The target was a type III effector protein from Rhodobacterales, possibly a single domain of it. Its binding site spanned helices, strands and loops, with methionines and tryptophans lying among polar residues.

Target sequence: MSNLPVYKYNRGFEAPLAKIWKAWTDPTLLAVWYGPGVETIIHEFDPKAGGRWLNEMKWGEKSDFSRMDFIEVETARRMVWNHSSTDKDWNIQPSQMMPDWPKTLLTTVSFVDKGDKTKVQLEQIPVDATEAEIACFTKMMSNMDNGWGKGFDLLETLISDKV

Starting 67-residue minibinder: QTVEEKRAKIPPELLEELLKVYESMEEFLGDGADKTPPHLPSFSEDQLAVLKEDYKELKKKKGGKKK

In silico complex, binder last:
Amino acid sequence: MSNLPVYKYNRGFEAPLAKIWKAWTDPTLLAVWYGPGVETIIHEFDPKAGGRWLNEMKWGEKSDFSRMDFIEVETARRMVWNHSSTDKDWNIQPSQMMPDWPKTLLTTVSFVDKGDKTKVQLEQIPVDATEAEIACFTKMMSNMDNGWGKGFDLLETLISDKV
Amino acid sequence: QTVEEKRAKIPPELLEELLKVYESMEEFLGDGADKTPPHLPSFSEDQLAVLKEDYKELKKKKGGKKK
Repeated sequence: MSNLPVYKYNRGFEAPLAKIWKAWTDPTLLAVWYGPGVETIIHEFDPKAGGRWLNEMKWGEKSDFSRMDFIEVETARRMVWNHSSTDKDWNIQPSQMMPDWPKTLLTTVSFVDKGDKTKVQLEQIPVDATEAEIACFTKMMSNMDNGWGKGFDLLETLISDKV
Repeated sequence: QTVEEKRAKIPPELLEELLKVYESMEEFLGDGADKTPPHLPSFSEDQLAVLKEDYKELKKKKGGKKK
């Protein structure tokens, strides 16, 4: 039985679902926590089926461009998008930093209401990937914990509401 | 922990792939290969320590003459 590799990352937050949902759907907040260690510039953000999220991560004069094409947005429950590596004009192309990394990942984020806590469940799988891209993803996907972990740490700080 | 102890925990086939990625990121970012965008797989601190050392050795062989 041949299955595509699936990346999974789960995290609990000490905050109500509404607060977590806002951090994921307000681009001013999203730009703060999505992209730890880099400058994140969100050029377009329309979180609804058929909408787009156009993202730039910047280190001085270098930039990495991504586009997220929303497939499903169910308020306070679920978001699904295709995350694609792009050039500066938003055309899908391989990442210059990791040419064998899958150009497009289907990303699913689920939000589970736990009362005064929220569990966020994330999954990513390659879409229309070559054998080389699948092999790269399989070998390297666990290293995505480092980026998502740092991002979710910033999200925890953001939602703590410390004065 | 020494770099040698950290290297021992990395499967050799994974280390080979990590080094290829590190080289590619060095070419793109210059001195900033350890600043991988967070939406791409990035190196752990232990992996990065190993990769920086192995990359220095690779550059010595490429740039040096063996006379």

The binder met the site mainly through its second helix and the following loop. All structures and effects were computed, and none was measured by experiment. Each mutant was made from, and compared with, the best design so far, called the incumbent. Edits always refer to binder residues.

## Mutant 1: F28Y

Helix residue F28 lay against target K62, Q96 and M97. Given F28Y, the mutant was expected to roughly equal the incumbent in binding. Tyrosine gained a hydrogen bond to target Q96 but lost packing against K62, possibly an even trade.

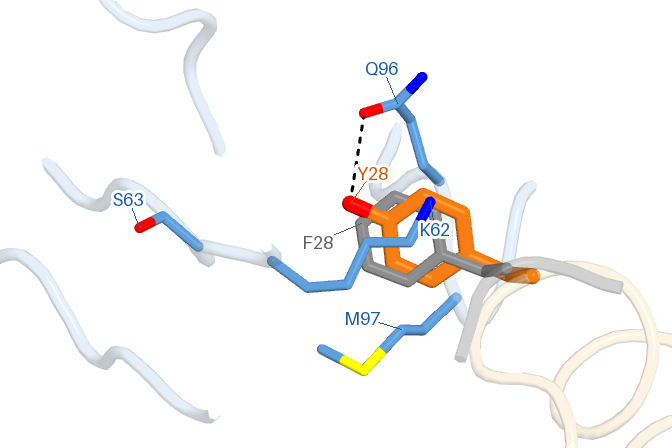
F28Y beside target K62, Q96 and M97, with the old side chain gray, the new one orange and target residues blue. The close-ups each come from a single predicted structure, whose polar contacts are dashed; the text follows the consensus of the predictions, so the two can differ.

## Mutant 2: L29Y, T36S, L40F

Helix residue L29 touched target W59 and M97; in the loop, T36 grazed W59 and L40 touched M97 and W101. With these edits, predicted affinity was essentially unchanged. Y29 added target K62, S36 hydrogen-bonded to N146 and K150, and F40 added S95 and M98. Lost contacts at binder P37 and P41 may have offset these gains.

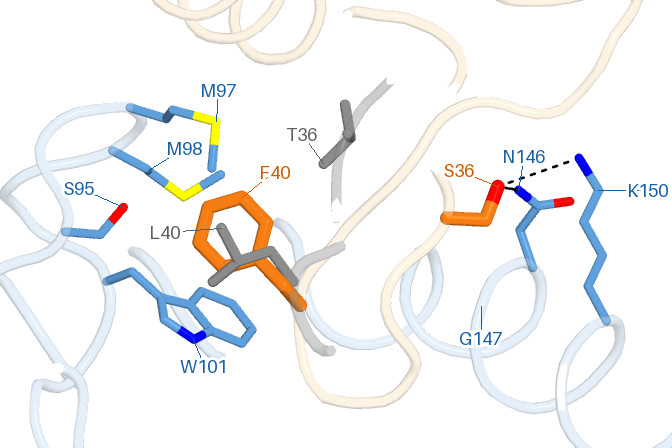
L40F and T36S with target M97, W101, N146 and K150.

## Mutant 3: E17D

Helix residue E17 rested against target K139 and M140. The E17D mutant's computed binding was judged about equivalent to the incumbent's. The shorter aspartate formed a salt bridge with K139 but no longer reached M140, changes that may have cancelled.

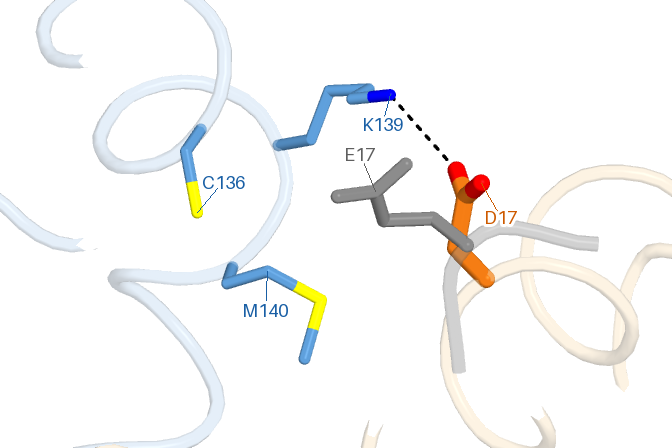
E17D with target K139 and M140.

## Mutant 4: P38M

Loop residue P38 contacted target G35, P36, M57 and G147. P38M outperformed the incumbent in predicted binding and was carried forward. Methionine gave up target M57 but reached Y34, W148 and G151. Its long, flexible side chain probably filled space between aromatic rings and glycines that proline could not reach.

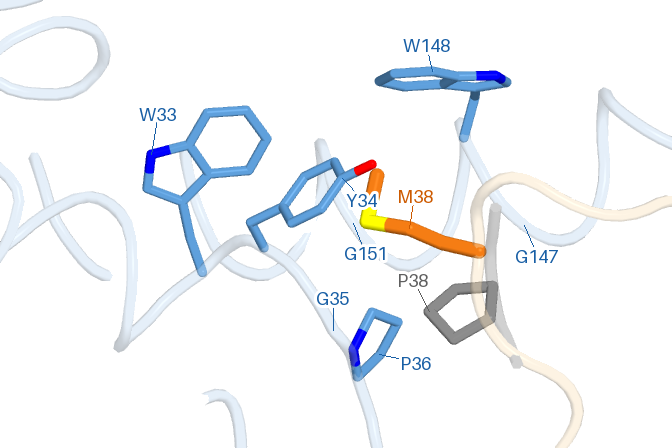
P38M with target Y34, G147, W148 and G151.

## Mutant 5: M25S, G32D, T36L

Helix residue M25 touched target M97; in the loop, G32 had no steady contact and T36 grazed W59. The combination boosted modelled binding, and all its edits were kept. S25 largely withdrew from target M97, but L36 and binder S24 now met it, while D32 lay against W59. Leucine plausibly suited the nonpolar methionine, although no edit could be credited alone.

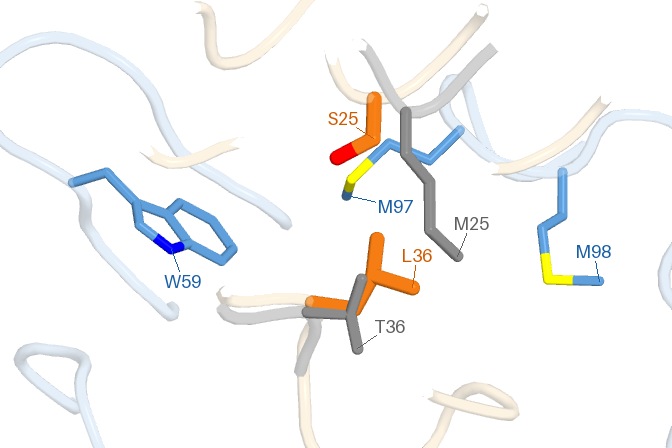
T36L and M25S with target W59, M97 and M98.

## Mutant 6: E13V, F28W, L29V

In the helix, E13 had no steady contact, F28 touched target K62, Q96 and M97, and L29 touched W59 and M97. This mutant was predicted to bind worse. V13 stayed off the target and W28 kept the same partners, but V29 and binder S24 lost target M97. Reduced cover of that methionine may have contributed.

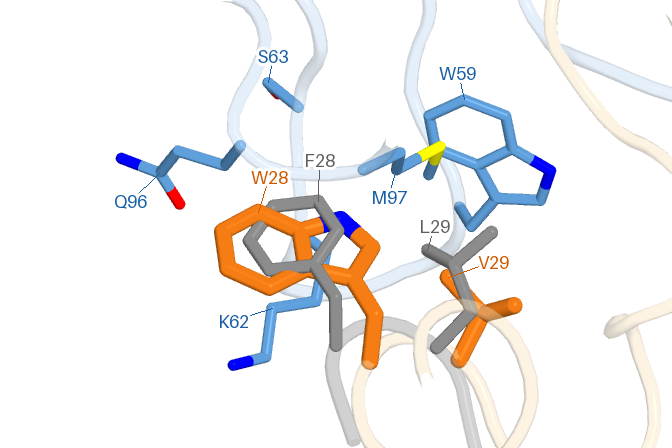
F28W and L29V with target W59, K62, Q96 and M97.

## Mutant 7: L18E, L29W, D32V

Helix residue L18 touched target M140, L29 touched W59 and M97, and loop residue D32 touched W59. Given these edits, the mutant was expected to fall far short of the incumbent. E18 kept target M140 and hydrogen-bonded to N143, but both W29 and V32 lost W59. Uncovering that ring, or placing a charge beside M140, could have been costly.

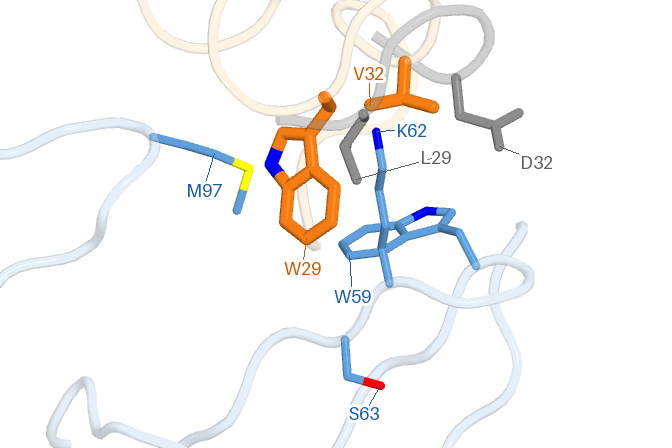
L29W and D32V with target W59 and M97.

## Mutant 8: M38P

Loop residue M38 contacted target Y34, P36, G147, W148 and G151. With proline restored, predicted affinity was lower. P38 met target G35 and M57 but lost P36, W148 and G151, supporting the inference that methionine's reach mattered.

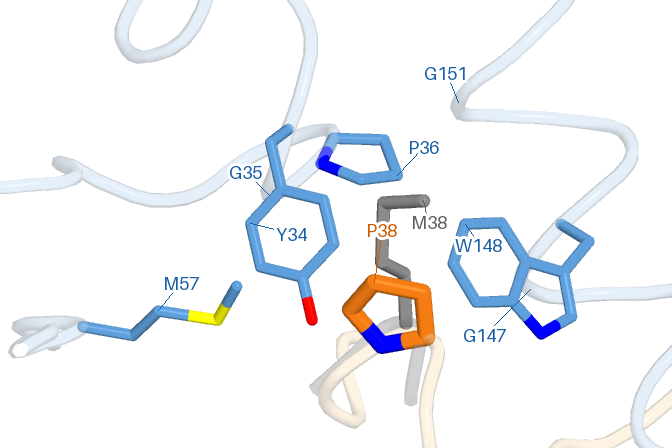
M38P with target Y34, M57, W148 and G151.

## Mutant 9: L29F, K35R, M38G

L29 touched target W59 and M97, loop residue K35 hydrogen-bonded through its backbone to W59, and M38 reached toward W148. The mutant's computed binding was judged far worse. F29 added target K62, R35 replaced the hydrogen bond with packing, and G38 only brushed M57 and G147. Removing the methionine side chain was a likely cause, though it was not isolated.

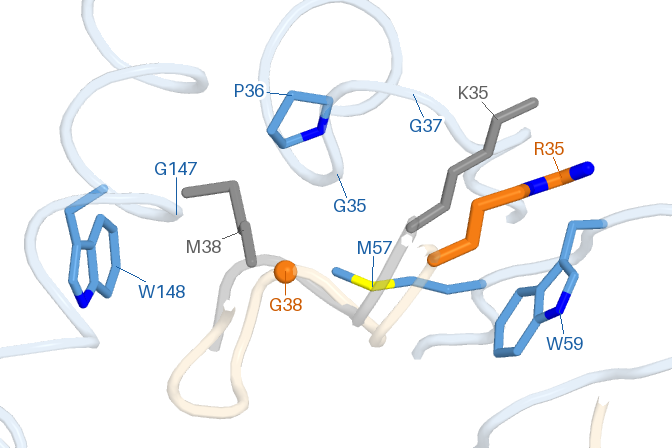
M38G and K35R with target W59, G147 and W148.

## Mutant 10: F43L

Loop residue F43 made only glancing contact with target N143 and N146. F43L underperformed the incumbent in predicted binding. Leucine was similarly peripheral, also brushing target K150, so its contacts explained little. Binder P37 and P41 each lost a partner, hinting that phenylalanine helped shape the loop.

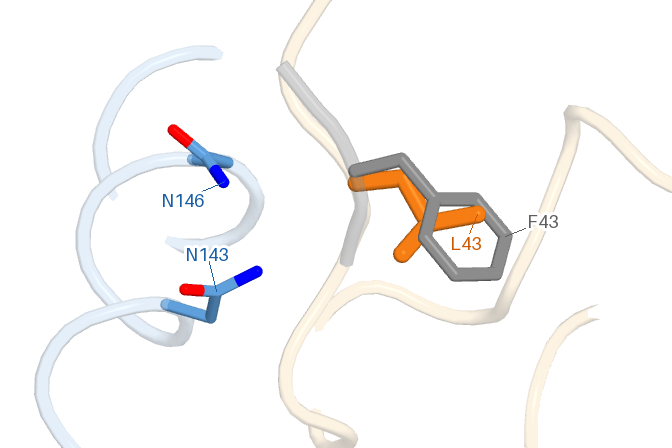
F43L with target N143 and N146.

## Mutant 11: D32Q, S42A, F43I

In the loop, D32 touched target W59, the S42 backbone hydrogen-bonded to N143 and N146, and F43 grazed both asparagines. The edits reduced modelled binding. Q32 kept W59, A42 kept the backbone bonds and I43 stayed peripheral. Binder P37 and P41 lost the same partners as with F43L, which suggested, without proving, a cost of replacing F43.

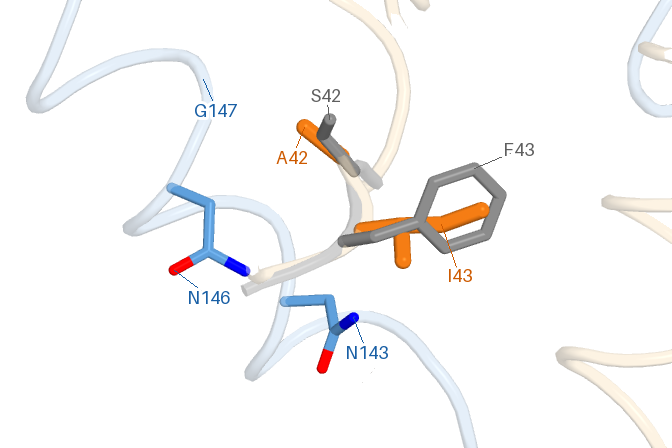
S42A and F43I with target N143, N146 and G147.

## Mutant 12: L14A, E17Q, L29M

In the helix, L14 brushed target K139, M140 and N143; E17 touched M140 and now formed a salt bridge with K139; and L29 touched W59 and M97. This mutant was predicted to bind far worse. A14 left the interface, neutral Q17 lost the salt bridge, and M29 kept its partners. Losing both charge pairing and nonpolar bulk near target K139 may have weakened the helix's hold.

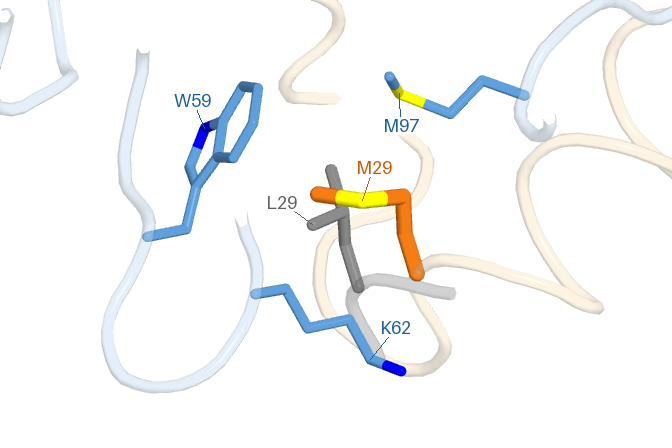
L29M with target W59, K62 and M97.

## Mutant 13: L18S

Helix residue L18 lay against target M140. Given L18S, the mutant was expected to bind about as well as the incumbent. Serine still touched M140, suggesting that a large hydrophobic side chain was unnecessary here.

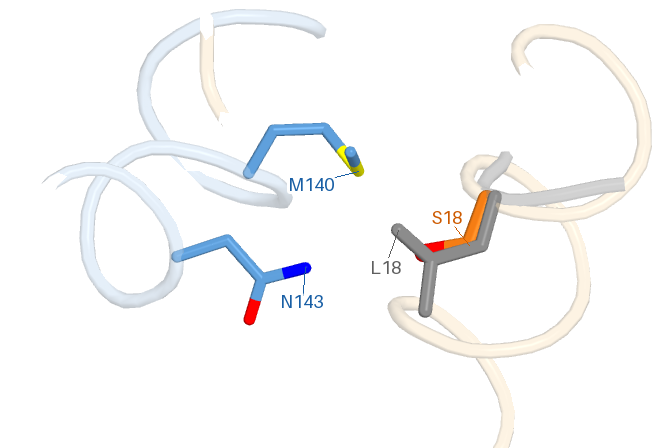
L18S with target M140 and N143.

## Mutant 14: P37K

Loop residue P37 contacted target W59, D64 and M97. With P37K in place, predicted affinity was lower. Lysine kept W59 and M97 but formed no salt bridge with D64. Binder K35 lost its hydrogen bond and L36 shifted from target M97 to G147 and K150, so proline's rigidity had probably organized the loop.

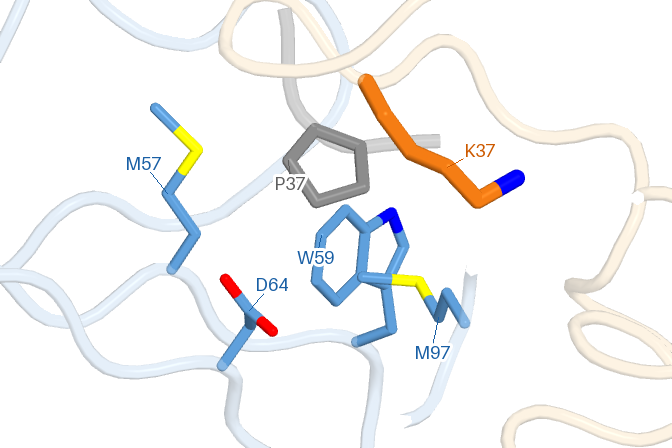
P37K with target W59, D64 and M97.

## Mutant 15: L18Q, D32A, H39V

L18 touched target M140 and D32 touched W59, while loop residue H39 lay against H83 and hydrogen-bonded to D64 and S66. The mutant's computed binding was judged far worse. Q18 added a hydrogen bond to target N143, and A32 scarcely reached W59. V39 touched target Y34 and H83 but could not replace histidine's hydrogen bonds, a plausible part of the loss.

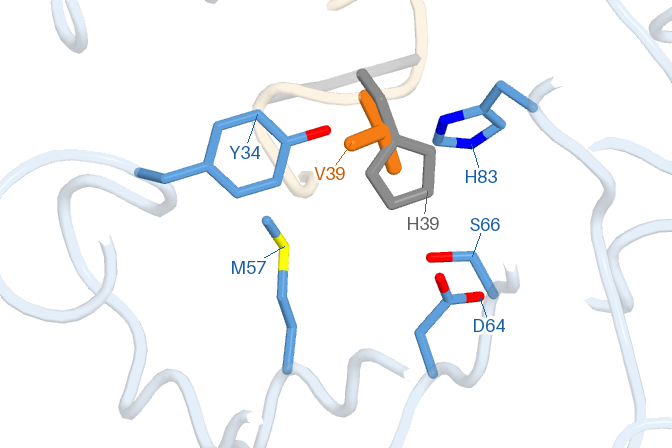
H39V with target Y34, D64, S66 and H83.

## Mutant 16: K35Y

Loop residue K35 hydrogen-bonded through its backbone to target W59. K35Y underperformed the incumbent in predicted binding. Tyrosine kept that bond and gained nothing. Binder P41 lost target M144, but that had also happened without penalty in Mutant 2, so the contacts left the decline unexplained.

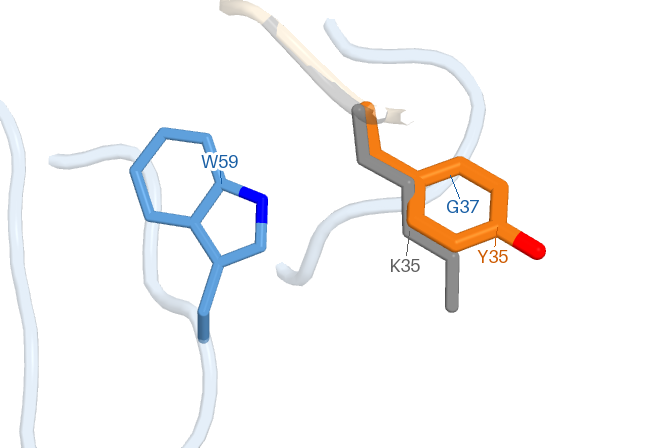
K35Y with target G37 and W59.

## Mutant 17: D32W

Loop residue D32 rested against target W59. D32W left modelled binding about as it was. Tryptophan kept W59 and added target G60, suggesting that neither negative charge nor extra bulk was decisive here.

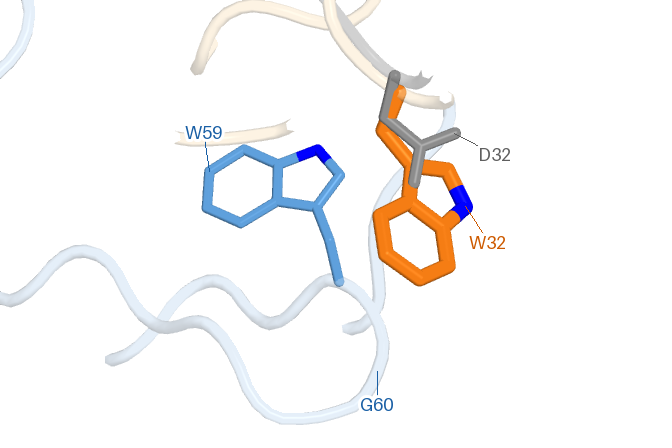
D32W with target W59 and G60.

## Mutant 18: F28N, L29V, M38Y

Helix residues F28 and L29 both touched target M97, along with K62 and Q96 for F28 and W59 for L29; loop residue M38 reached W148 and G151. This mutant was predicted to bind far worse. N28 only grazed target K62, V29 touched K62 alone, and Y38 missed Y34, W148 and G151. The helix had lost its cover of target M97, and the rigid tyrosine apparently could not follow methionine's path.

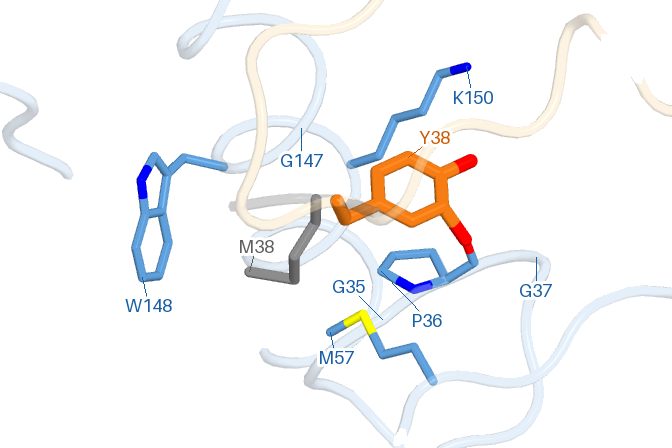
M38Y with target G35, P36, G147 and W148.

## Mutant 19: S44Y

Loop residue S44 made slight contact with target N146. Given S44Y, the mutant was expected to surpass the incumbent, and the edit was kept. Tyrosine lay against target N143 and N146 and hydrogen-bonded to the N146 backbone. It probably offered this polar helix surface both a broad ring and a bonding partner within reach.

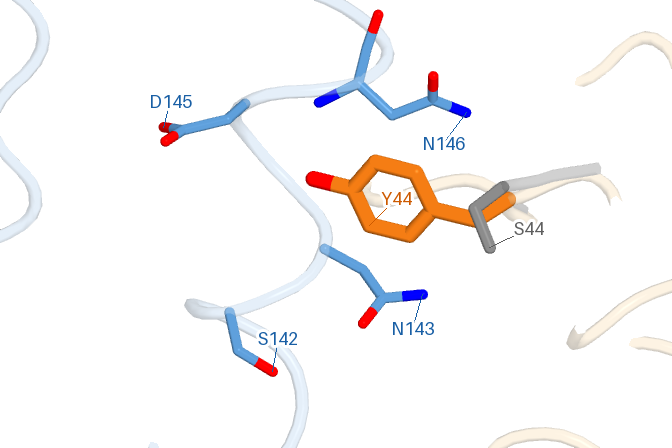
S44Y with target N143 and N146.

## The final design

The best design overall carried M25S, G32D, T36L, P38M and S44Y. It was predicted to bind far better than the start, with a confidently modelled interface.

Final sequence: QTVEEKRAKIPPELLEELLKVYESSEEFLGDDADKLPMHLPSFYEDQLAVLKEDYKELKKKKGGKKK

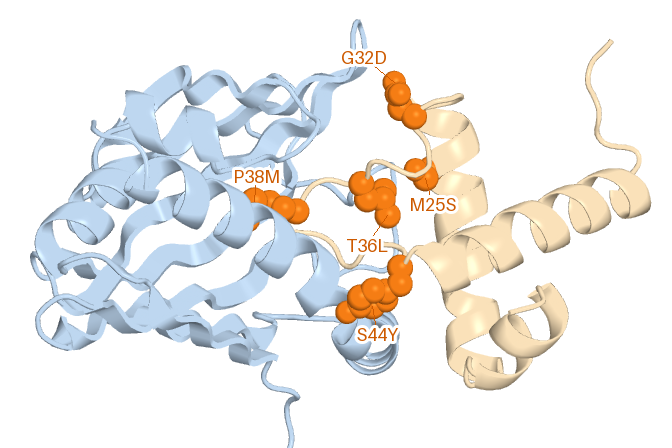
The final complex, with the target pale blue, the binder pale orange and side chains that differ from the start as orange spheres.

## What the target wants

The predictions favored a long, flexible, nonpolar side chain at binder position 38, reaching target Y34, W148 and G151, and a tyrosine at 44 against N143 and N146. These preferences rested on single edits, as did those for retaining K35, P37 and F43, which may support the loop's shape.

The favored designs also covered target W59 and M97 with binder F28, L29, L36, P37 and L40, and set P41 against target M98, W101 and M140. Polar anchoring came from binder H39 to target D64, the S42 backbone to N143, and acidic E17 to K139. Evidence for most of these roles came from combined edits or contacts alone. Binder positions 18 and 32 tolerated serine and tryptophan, respectively.

The predictions disfavored proline at 38 and combinations that otherwise replaced M38, uncovered target W59 or M97, or removed the polar bonds of H39 or E17. Additional contacts alone did not guarantee better predicted binding.